Scientist: An arginine sits among the acidic residues of a helix on this target, a STAS/SEC14 domain-containing protein from Cytophagales. How does the starting nanobody meet it?

The target sequence is: MLTVAANERYDLKCDLNKNRMFITIKGLWKSKEGYLEDLEDACRKMQSGFTIHVDLTSMKPCGDIGIVHEHAQNTLMRYGLANTAEVQEDRALLRLTMAKYSDKSGMKKRVFFSHAEAEQWLDSLAK

The starting nanobody is: QVQLQESGGGLVQPGGSLRLSCAASGRLLSDYDASWFRQAPGKEREFVAVAMTVRGRTFYADSVQGRFTVSRDDAKNTVYLQMNSLKPEDTAVYYCAIDEFKGAIRSRLYWGQGTQVTVSS

In silico complex, binder last:
């Protein structure tokens, strides 16, 4: 396990054996300082066809996340992202918000309410 | 063509230190992300550390964070791994590797031949 970033707004970690990136978003997702640079640094350690596990359970919805979200998805896709498991709380407003942005990227994403189910799905695909 | 040669391995007691070197020829290391990996008998090769070209960033495997330091000397075309507070579980063959990128695509990955590090009492 390699830690690229760990701070009050996000964590970025890489498991190079699984070829999987772990992203945790914390609190209000408003500030983007450093996130896109850390994300690209993490991507450079991944092999093409990598998967991501995105933890949104601690994120608080806020106004405009679209530009940072779009840039992050574009970066991930450029480095060969294959599949995304997104873990979130089972709340309708958050689900609708995130679904809107995901449709723009063409990202192959599934939503889960359990980290274990997300990992089981990604494990079934990564090999 | 790039050739990478590791050196500086050896036998050391627990708590000891070693400094590994990876000298490159055929290309300038300043153009590449340079990494250290290790492989113990019967285990998969695992990441240890990286010195990136971009913004001078360095990253470490969680298992070595705070004990190992990666650095580069572009004038000598060499990357180093300073290993402190060595433990028996650090025993492995250590490999230098470099990544060439064309945009977001890794175009080439080069490996060295490896140097043995043995930590035992």
């Amino acid at each position: 396990m390699l830690t690229v970033a760990a701070n009050e707004r996000y964590d970025l970690k890489c498991d190079l054996n699984k070829n999987r990136m772990f992203i945790t978003i914390k609190g209000l997702w408003k500030s983007k300082e450093g996130y896109l640079e850390d994300l690209e640094d993490a991507c450079r350690k991944m092999q093409s066809g990598f998967t991501i596990h995105v933890d949104l359970t601690s994120m608080k919805p806020c106004g405009d996340i679209g530009i940072v979200h779009e840039h992050a998805q574009n970066t991930l896709m450029r480095y060969g992202l294959a599949n995304t498991a997104e873990v979130q709380e089972d709340r309708a407003l958050l689900r609708l918000t995130m679904a809107k942005y995901s449709d723009k990227s063409g990202m192959k994403k599934r939503v889960f309410f359990s980290h274990a189910e997300a990992e089981q799905w990604l494990d079934s695909l990564a090999k | 063509q790039v050739q990478l040669q590791e050196s500086g391995g050896g036998l050391v007691q627990p708590g000891g230190s070693l400094r590994l070197s990876c000298a490159a020829s055929g290309r300038l290391l300043s153009d590449y992300d340079a990494s250290w990996f290790r492989q113990a008998p019967g285990k998969e090769r695992e990441f240890v550390a990286v010195a990136m070209t971009v913004r001078g960033r360095t990253f470490y495997a969680d298992s070595v964070q705070g004990r190992f330091t990666v650095s580069r000397d572009d004038a000598k075309n060499t990357v180093y791994l300073q290993m402190n507070s060595l433990k028996p579980e650090d025993t492995a063959v250590y490999y230098c590797a470099i990544d060439e990128f064309k945009g977001a695509i890794r175009s080439r990955l080069y490996w060295g031949q490896g140097t043995q590090v043995t930590v035992s009492s």

Colleague: The structures and binding outcomes here are all predictions, with no measurements behind them. Numbering runs sequentially along each chain, not by an antibody scheme.

That arginine is target Arg44. Binder Asp33 in CDR1 forms a salt bridge with it, while in CDR3, Phe101 rests against it and Arg106 hydrogen-bonds to its backbone. In CDR2, binder Arg55 and Arg57 pair with target Asp41. From the framework, Phe47 lies against target Leu2, Leu16 and Lys45, and Asp62 meets the target's N-terminus.

Scientist: Is the mutant with Asp33Tyr, Val54Asp, Asp99Gln and Phe101Glu an upgrade over the start?

Colleague: No, it's a large predicted downgrade. Binder Asp33 and Phe101 both engage target Arg44 before the edits, while Val54 only grazes it and Asp99 grazes target Lys45. The mutant has no reliable pose. Removing the salt bridge may matter, but no edit is isolated.

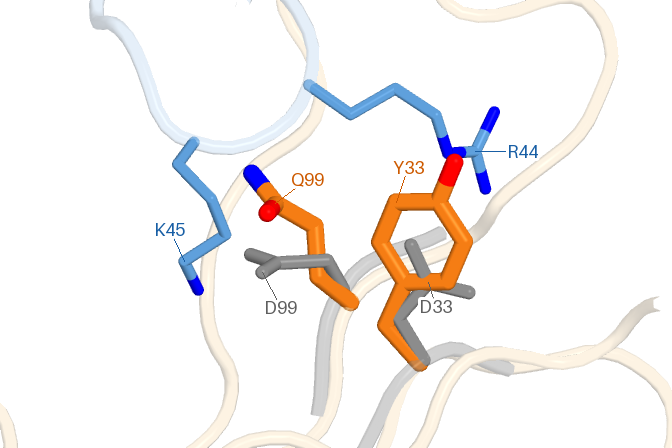
Asp33Tyr and Asp99Gln are overlaid on the earlier pose, with old side chains gray, new ones orange, and target Arg44 and Lys45 blue. Only one of the repeated predictions is pictured each time, with dashes for its possible hydrogen bonds; the discussion ignores those that don't recur across predictions.

Scientist: Where does Arg57His stand relative to the running best?

Colleague: Far behind in predicted binding. Binder Arg57 bridges to target Asp38 and Asp41, and with histidine no convincing complex emerges. Histidine is shorter and mostly uncharged, so it probably cannot serve that acidic pair.

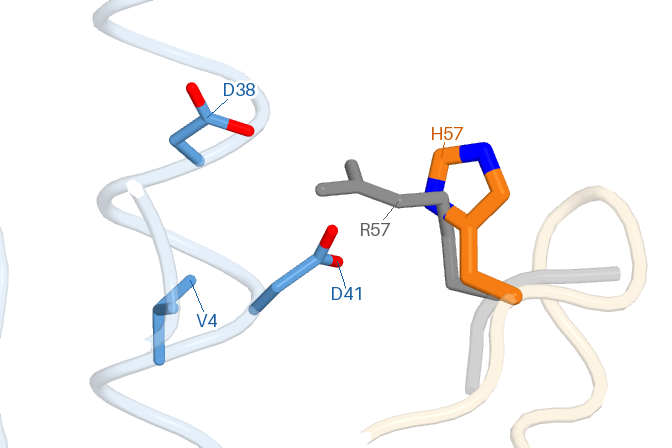
Arg57His is overlaid on the earlier pose beside target Val4, Asp38 and Asp41.

Scientist: Is Met52Leu with Leu109Gln worth pursuing?

Colleague: Yes, it's predicted to bind better and becomes the running best. Binder Met52 lies against target Asp41 and Arg44, whereas leucine keeps only Asp41. Binder Arg57 gains a hydrogen bond to the backbone of target Val4. Position 109 in CDR3 has no lasting contact either way. Leucine may help CDR2 settle, though the credit can't be divided.

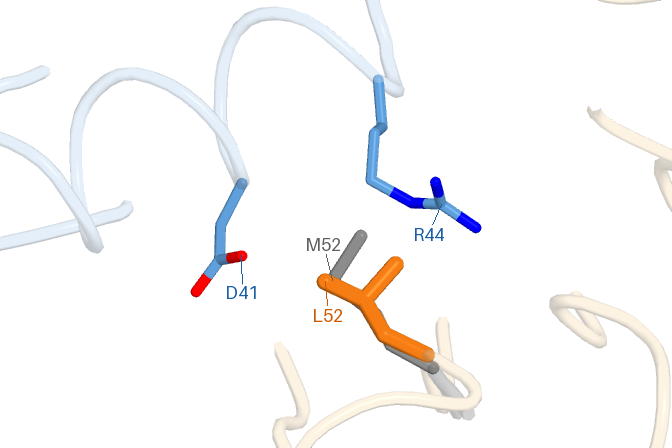
Met52Leu is shown with target Asp41 and Arg44.

Scientist: Is complex formation favoured or disfavoured by Gly103Val?

Colleague: Disfavoured, in the prediction. This CDR3 glycine brushes target Tyr79, while valine finds no stable partner. Binder Ala104 loses target Arg78, although binder Phe59 picks up target Leu2. A branched side chain may distort a turn that glycine makes easily.

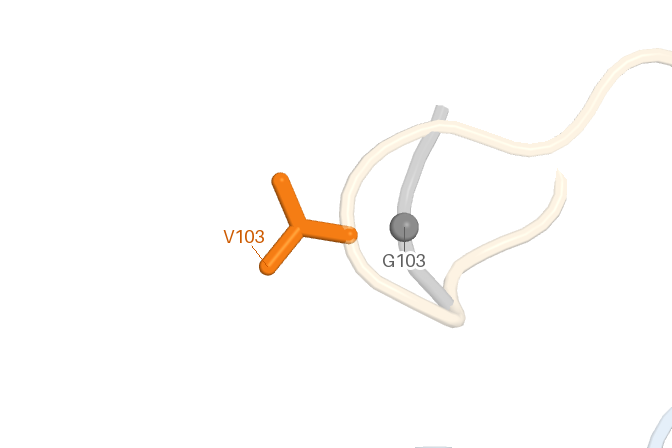
Gly103Val is shown with no target residue near enough to draw.

Scientist: If Phe101Asp and Arg106Tyr were adopted, would they be worth keeping?

Colleague: No, expected binding declines sharply. The edits remove the ring lying on target Arg44 and the arginine that hydrogen-bonds to target Gln47 and the backbones of Arg44 and Met46. The mutant can't be placed with confidence, and either loss could be responsible.

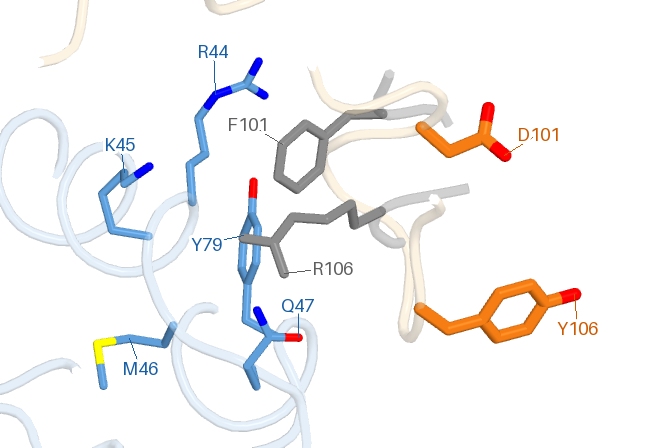
Arg106Tyr and Phe101Asp are overlaid on the earlier pose near target Arg44, Met46, Gln47 and Tyr79.

Scientist: Is Tyr32Ala an upgrade over the running best?

Colleague: No, it's predicted to be a sideways move, and it isn't carried forward. Neither side chain at this CDR1 position holds a contact with the target, which probably explains why the ring is dispensable.

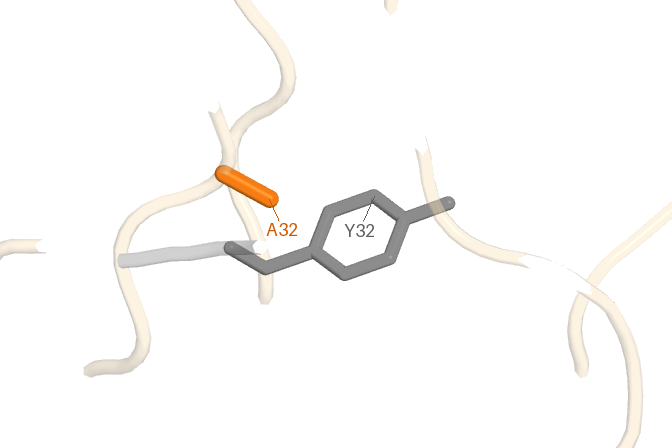
Tyr32Ala is shown with no target residue within drawing range.

Scientist: Where does the mutant with Asp33Thr, Leu52Gln, Arg57Lys and Phe101Leu stand?

Colleague: Far behind the running best, as modelled. Binder Asp33 and Phe101 face target Arg44, and binder Leu52 and Arg57 face target Asp41, so both patches change together. Lysine keeps the charge but lacks arginine's broad hydrogen-bonding head. Without a dependable pose, the cause stays open.

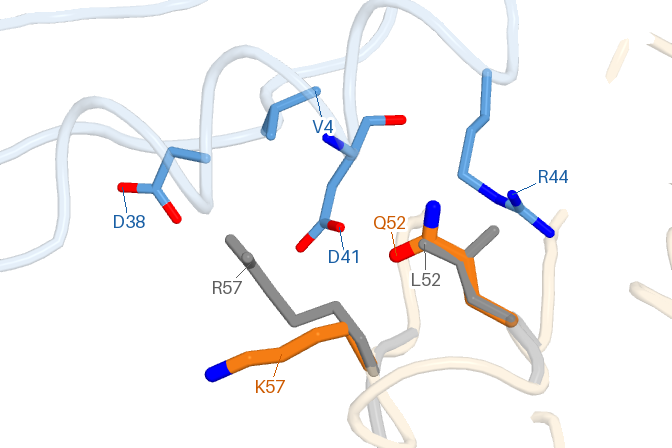
Arg57Lys and Leu52Gln are overlaid on the earlier pose with target Val4, Asp38, Asp41 and Arg44.

Scientist: Is the combination of Asp33Glu, Arg57Trp, Phe101Asn and Ala104Asp worth pursuing?

Colleague: No, it's expected to bind far worse, and its placement is uncertain. Tryptophan can't reproduce the salt bridges to target Asp38 and Asp41. Around target Arg44, the binder's acid lengthens and its ring disappears, while a charge replaces the methyl against target Arg78 and Tyr79. Any of these might contribute.

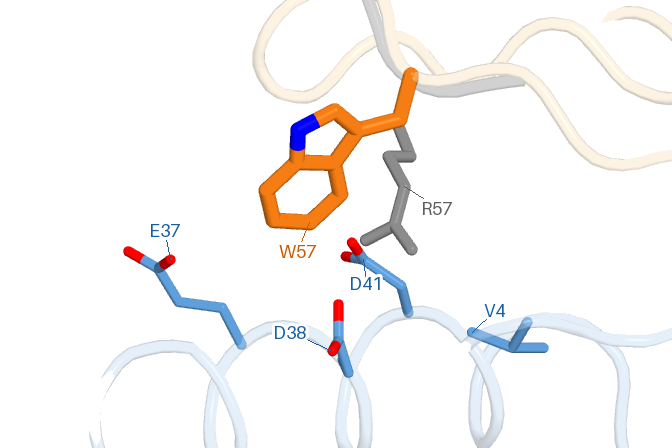
Arg57Trp is overlaid on the earlier pose by target Val4, Glu37, Asp38 and Asp41.

Scientist: Does Phe59Leu favour or disfavour complex formation?

Colleague: It's predicted to favour it, and the edit joins the running best. In CDR2, phenylalanine touches target Val4 and Asp41, while leucine touches just Val4. The smaller hydrophobic side chain may fit more comfortably, but the contacts alone don't explain the gain.

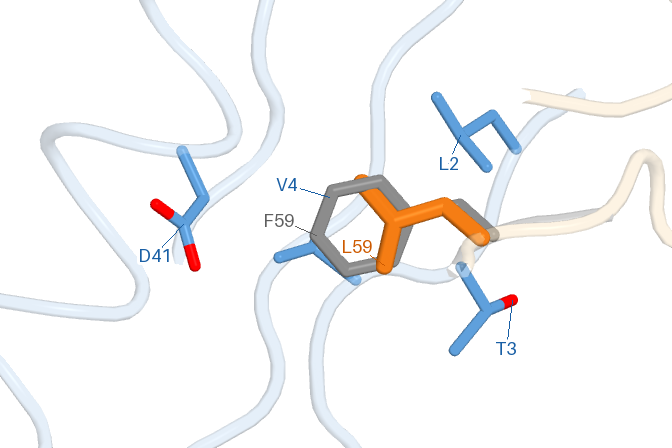
Phe59Leu is shown with target Leu2, Thr3, Val4 and Asp41.

Scientist: Would Leu59Phe with Ala104Gly be worth keeping?

Colleague: No, computed binding drops steeply. The restored ring reaches target Leu2 and Asp41 as well as Val4, but glycine only skims target Arg78 and Tyr79, where alanine nestles. Binder Asp99 gains a salt bridge to target Lys45, binder Arg106 comes close to that same positive charge, and binder Asp62 loses a hydrogen bond to the backbone of target Thr3. The reversal undoes a helpful edit, and losing the methyl plausibly adds to the cost.

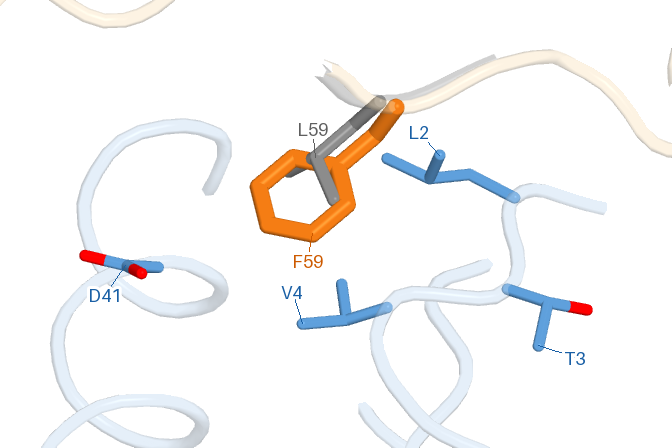
Leu59Phe is shown beside target Leu2, Thr3, Val4 and Asp41.

Scientist: Are Asp33Asn, Ser35Arg, Phe101Trp and Arg106Leu together an upgrade?

Colleague: No, they're a major predicted downgrade, with no trustworthy pose. Asparagine removes the charge facing target Arg44, and tryptophan enlarges the ring against target Arg44 and Tyr79. Arginine puts a positive charge where serine bonds to target Lys45, and leucine's side chain can't replace binder Arg106's hydrogen bonds. Their separate effects are unknown.

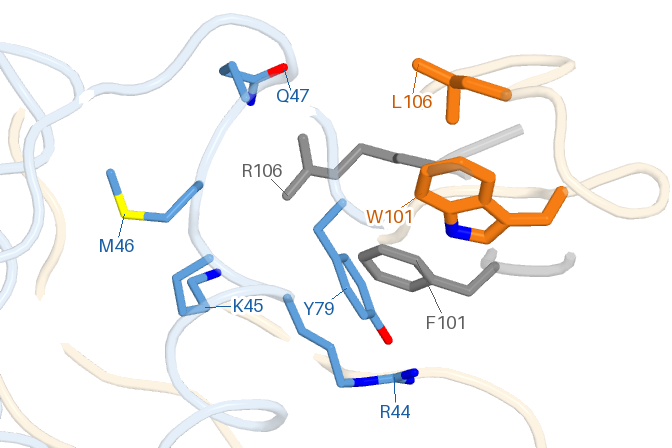
Phe101Trp and Arg106Leu are overlaid on the earlier pose near target Arg44, Met46, Gln47 and Tyr79.

Scientist: Where do Ser35Gly, Val54Leu, Ile105Leu and Ser107Thr leave the mutant relative to the running best?

Colleague: Ahead in predicted binding, so all four carry forward. Binder Val54 only grazes target Asp41, whereas the longer leucine lies against target Glu40 and Arg44. Binder Leu52 now also reaches Arg44, Arg55 hydrogen-bonds to the backbone of target Glu37, and Arg57 presses against target Asp41. Glycine gives up the bond to target Lys45, and binder positions 105 and 107 make no regular contact before or after. A snugger CDR2 is a reasonable explanation, though Val54Leu isn't isolated.

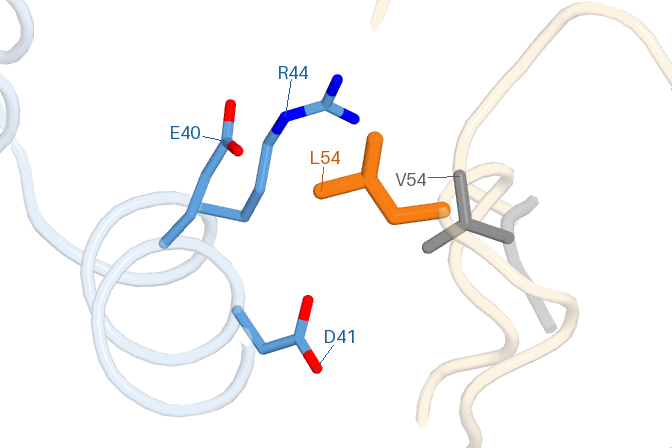
Val54Leu is shown with target Glu40, Asp41 and Arg44.

Scientist: Is the mutant with Asp33His, Leu54Ala, Gly103Thr and Arg106Leu worth pursuing?

Colleague: No, it's modelled as binding much worse. All four original residues meet target Arg44, through a salt bridge, packing, a glancing touch and a hydrogen bond to its backbone, respectively. Dismantling that surround probably hurts, but there's no credible pose to show new contacts.

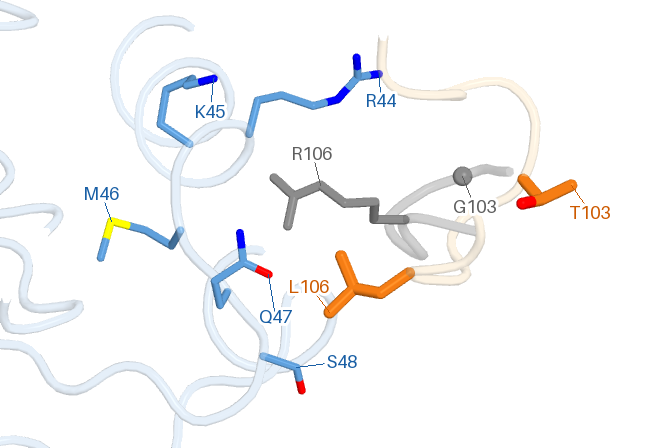
Arg106Leu and Gly103Thr are overlaid on the earlier pose beside target Arg44, Lys45, Met46 and Gln47.

Scientist: Is complex formation favoured or disfavoured by Arg55Glu with Arg57Ala?

Colleague: Strongly disfavoured, by prediction, and no clear binding mode remains. Between them, these binder arginines engage target Glu37, Asp38 and Asp41. Removing one charge and reversing the other likely turns attraction to that acidic stretch into repulsion.

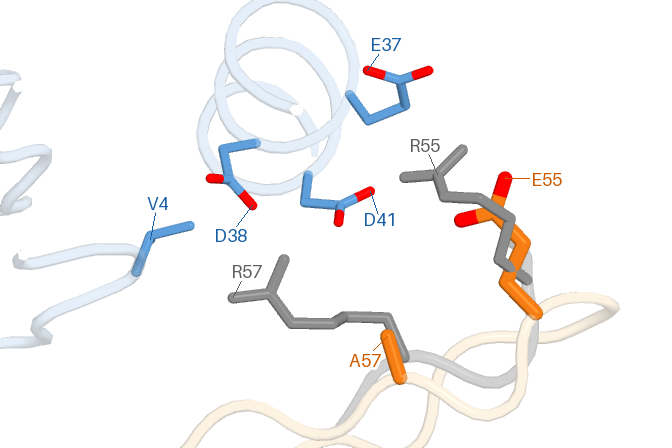
Arg55Glu and Arg57Ala are overlaid on the earlier pose with target Val4, Glu37, Asp38 and Asp41.

Scientist: If Leu28Thr, Gly35Ser, Leu59Phe and Gln109Arg were adopted, would they be worth keeping?

Colleague: No, predicted binding falls a long way. Serine regains its bond to target Lys45 and phenylalanine adds target Leu2, but the new arginine sits near Lys45, positive against positive. Binder position 28 stays out of contact. Meanwhile binder Leu52, Arg57 and Asp62 lose contacts with target Arg44, Val4 and Leu2, respectively. Repulsion and the bulkier ring are both suspects.

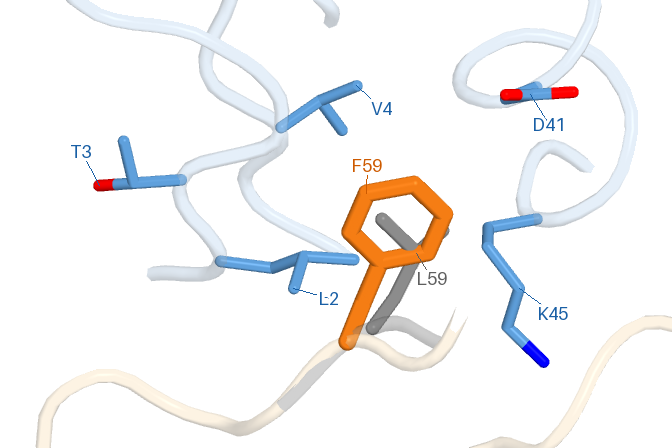
Leu59Phe is shown with target Leu2, Val4, Asp41 and Lys45.

Scientist: Is Leu52Phe an upgrade over the running best?

Colleague: No, it's a severe downgrade in computed binding. Binder Leu52 fits against target Asp41 and Arg44, and phenylalanine yields no well-defined complex. The rigid ring is probably too large for the space.

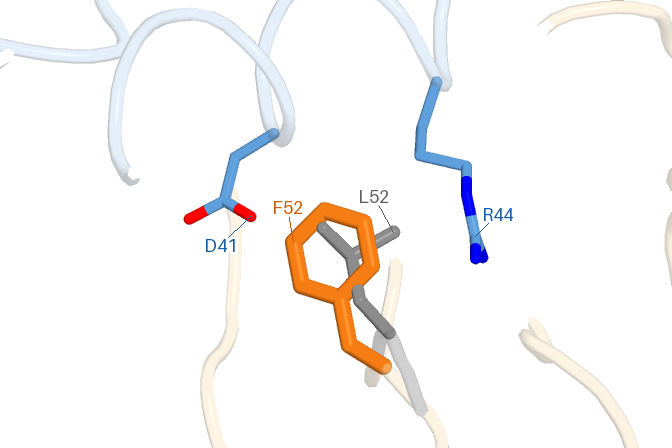
Leu52Phe is overlaid on the earlier pose beside target Asp41 and Arg44.

Scientist: Where does Leu52Asp stand?

Colleague: Behind the running best, as predicted. Leucine's packing gives way to a negative charge near target Asp41, which presumably repels it. Binder Asp33 and Leu59 gain contacts with target Lys45, but binder Phe47 loses its own. Packing also disappears between binder Arg57 and target Asp41, and between binder Phe101 and target Tyr79.

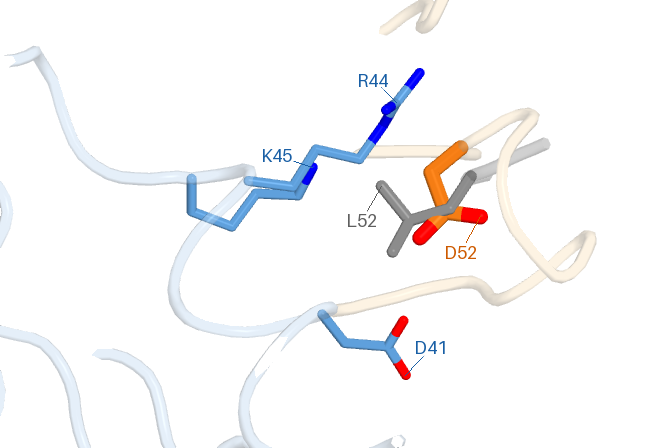
Leu52Asp is shown with target Asp41, Arg44 and Lys45.

Scientist: Is Leu52Ile worth pursuing?

Colleague: No, it's expected to bind worse. Isoleucine keeps target Asp41 but misses Arg44, and binder Thr53 loses its hydrogen bond to that arginine. Since the two side chains are isomers, shape seems to matter here as well as hydrophobicity.

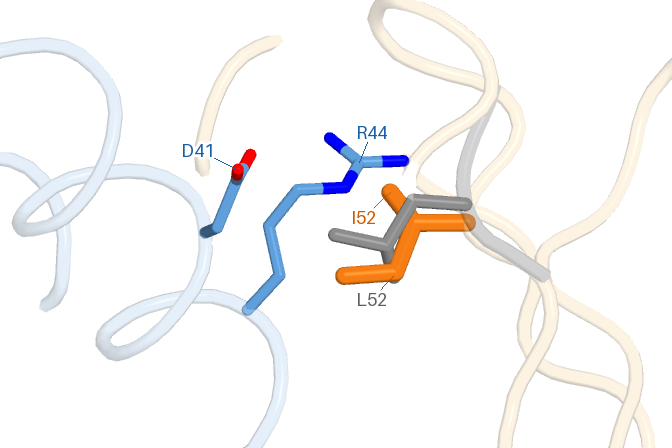
Leu52Ile is shown with target Asp41 and Arg44.

Scientist: Which design comes out best overall?

Colleague: The one carrying Ser35Gly, Met52Leu, Val54Leu, Phe59Leu, Ile105Leu, Ser107Thr and Leu109Gln. It's predicted to bind far better than the start, with a confidently modelled interface.

Its sequence is: QVQLQESGGGLVQPGGSLRLSCAASGRLLSDYDAGWFRQAPGKEREFVAVALTLRGRTLYADSVQGRFTVSRDDAKNTVYLQMNSLKPEDTAVYYCAIDEFKGALRTRQYWGQGTQVTVSS

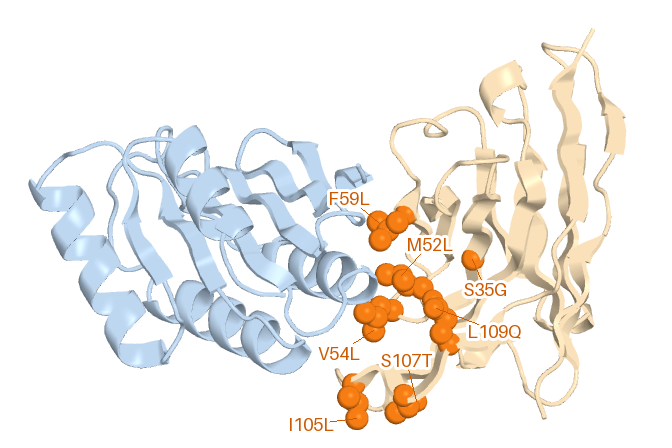
The final complex shows the target in pale blue and the binder in pale orange, with side chains that differ from the start as orange spheres.

Scientist: So what does this target want from a binder?

Colleague: The predictions favour complementary charges along the helix, with closely fitted hydrophobic side chains between them. Binder arginines at 55 and 57 suit the acidic stretch of target Glu37, Asp38 and Asp41, with the most direct evidence for Arg57. Around target Arg44, the favoured designs keep an aspartate at 33, a phenylalanine at 101 and a hydrogen-bonding arginine at 106, although those positions change only in combinations.

For packing, the predictions prefer leucine at binder position 52 over phenylalanine, aspartate or isoleucine, and leucine over phenylalanine at 59, against target Val4. Leucine at 54 belongs to a favoured group of edits. Near target Arg78 and Tyr79, binder Gly103 and Ala104 appear to suit the loop. Framework Phe47 and Asp62 also contribute contacts, but no mutant tests them.

The predictions argue against an acid beside target Asp41, extra bulk at binder positions 52, 59 or 103, and replacing several partners of target Arg44 at once. More tentatively, they also disfavour added positive charge near target Lys45.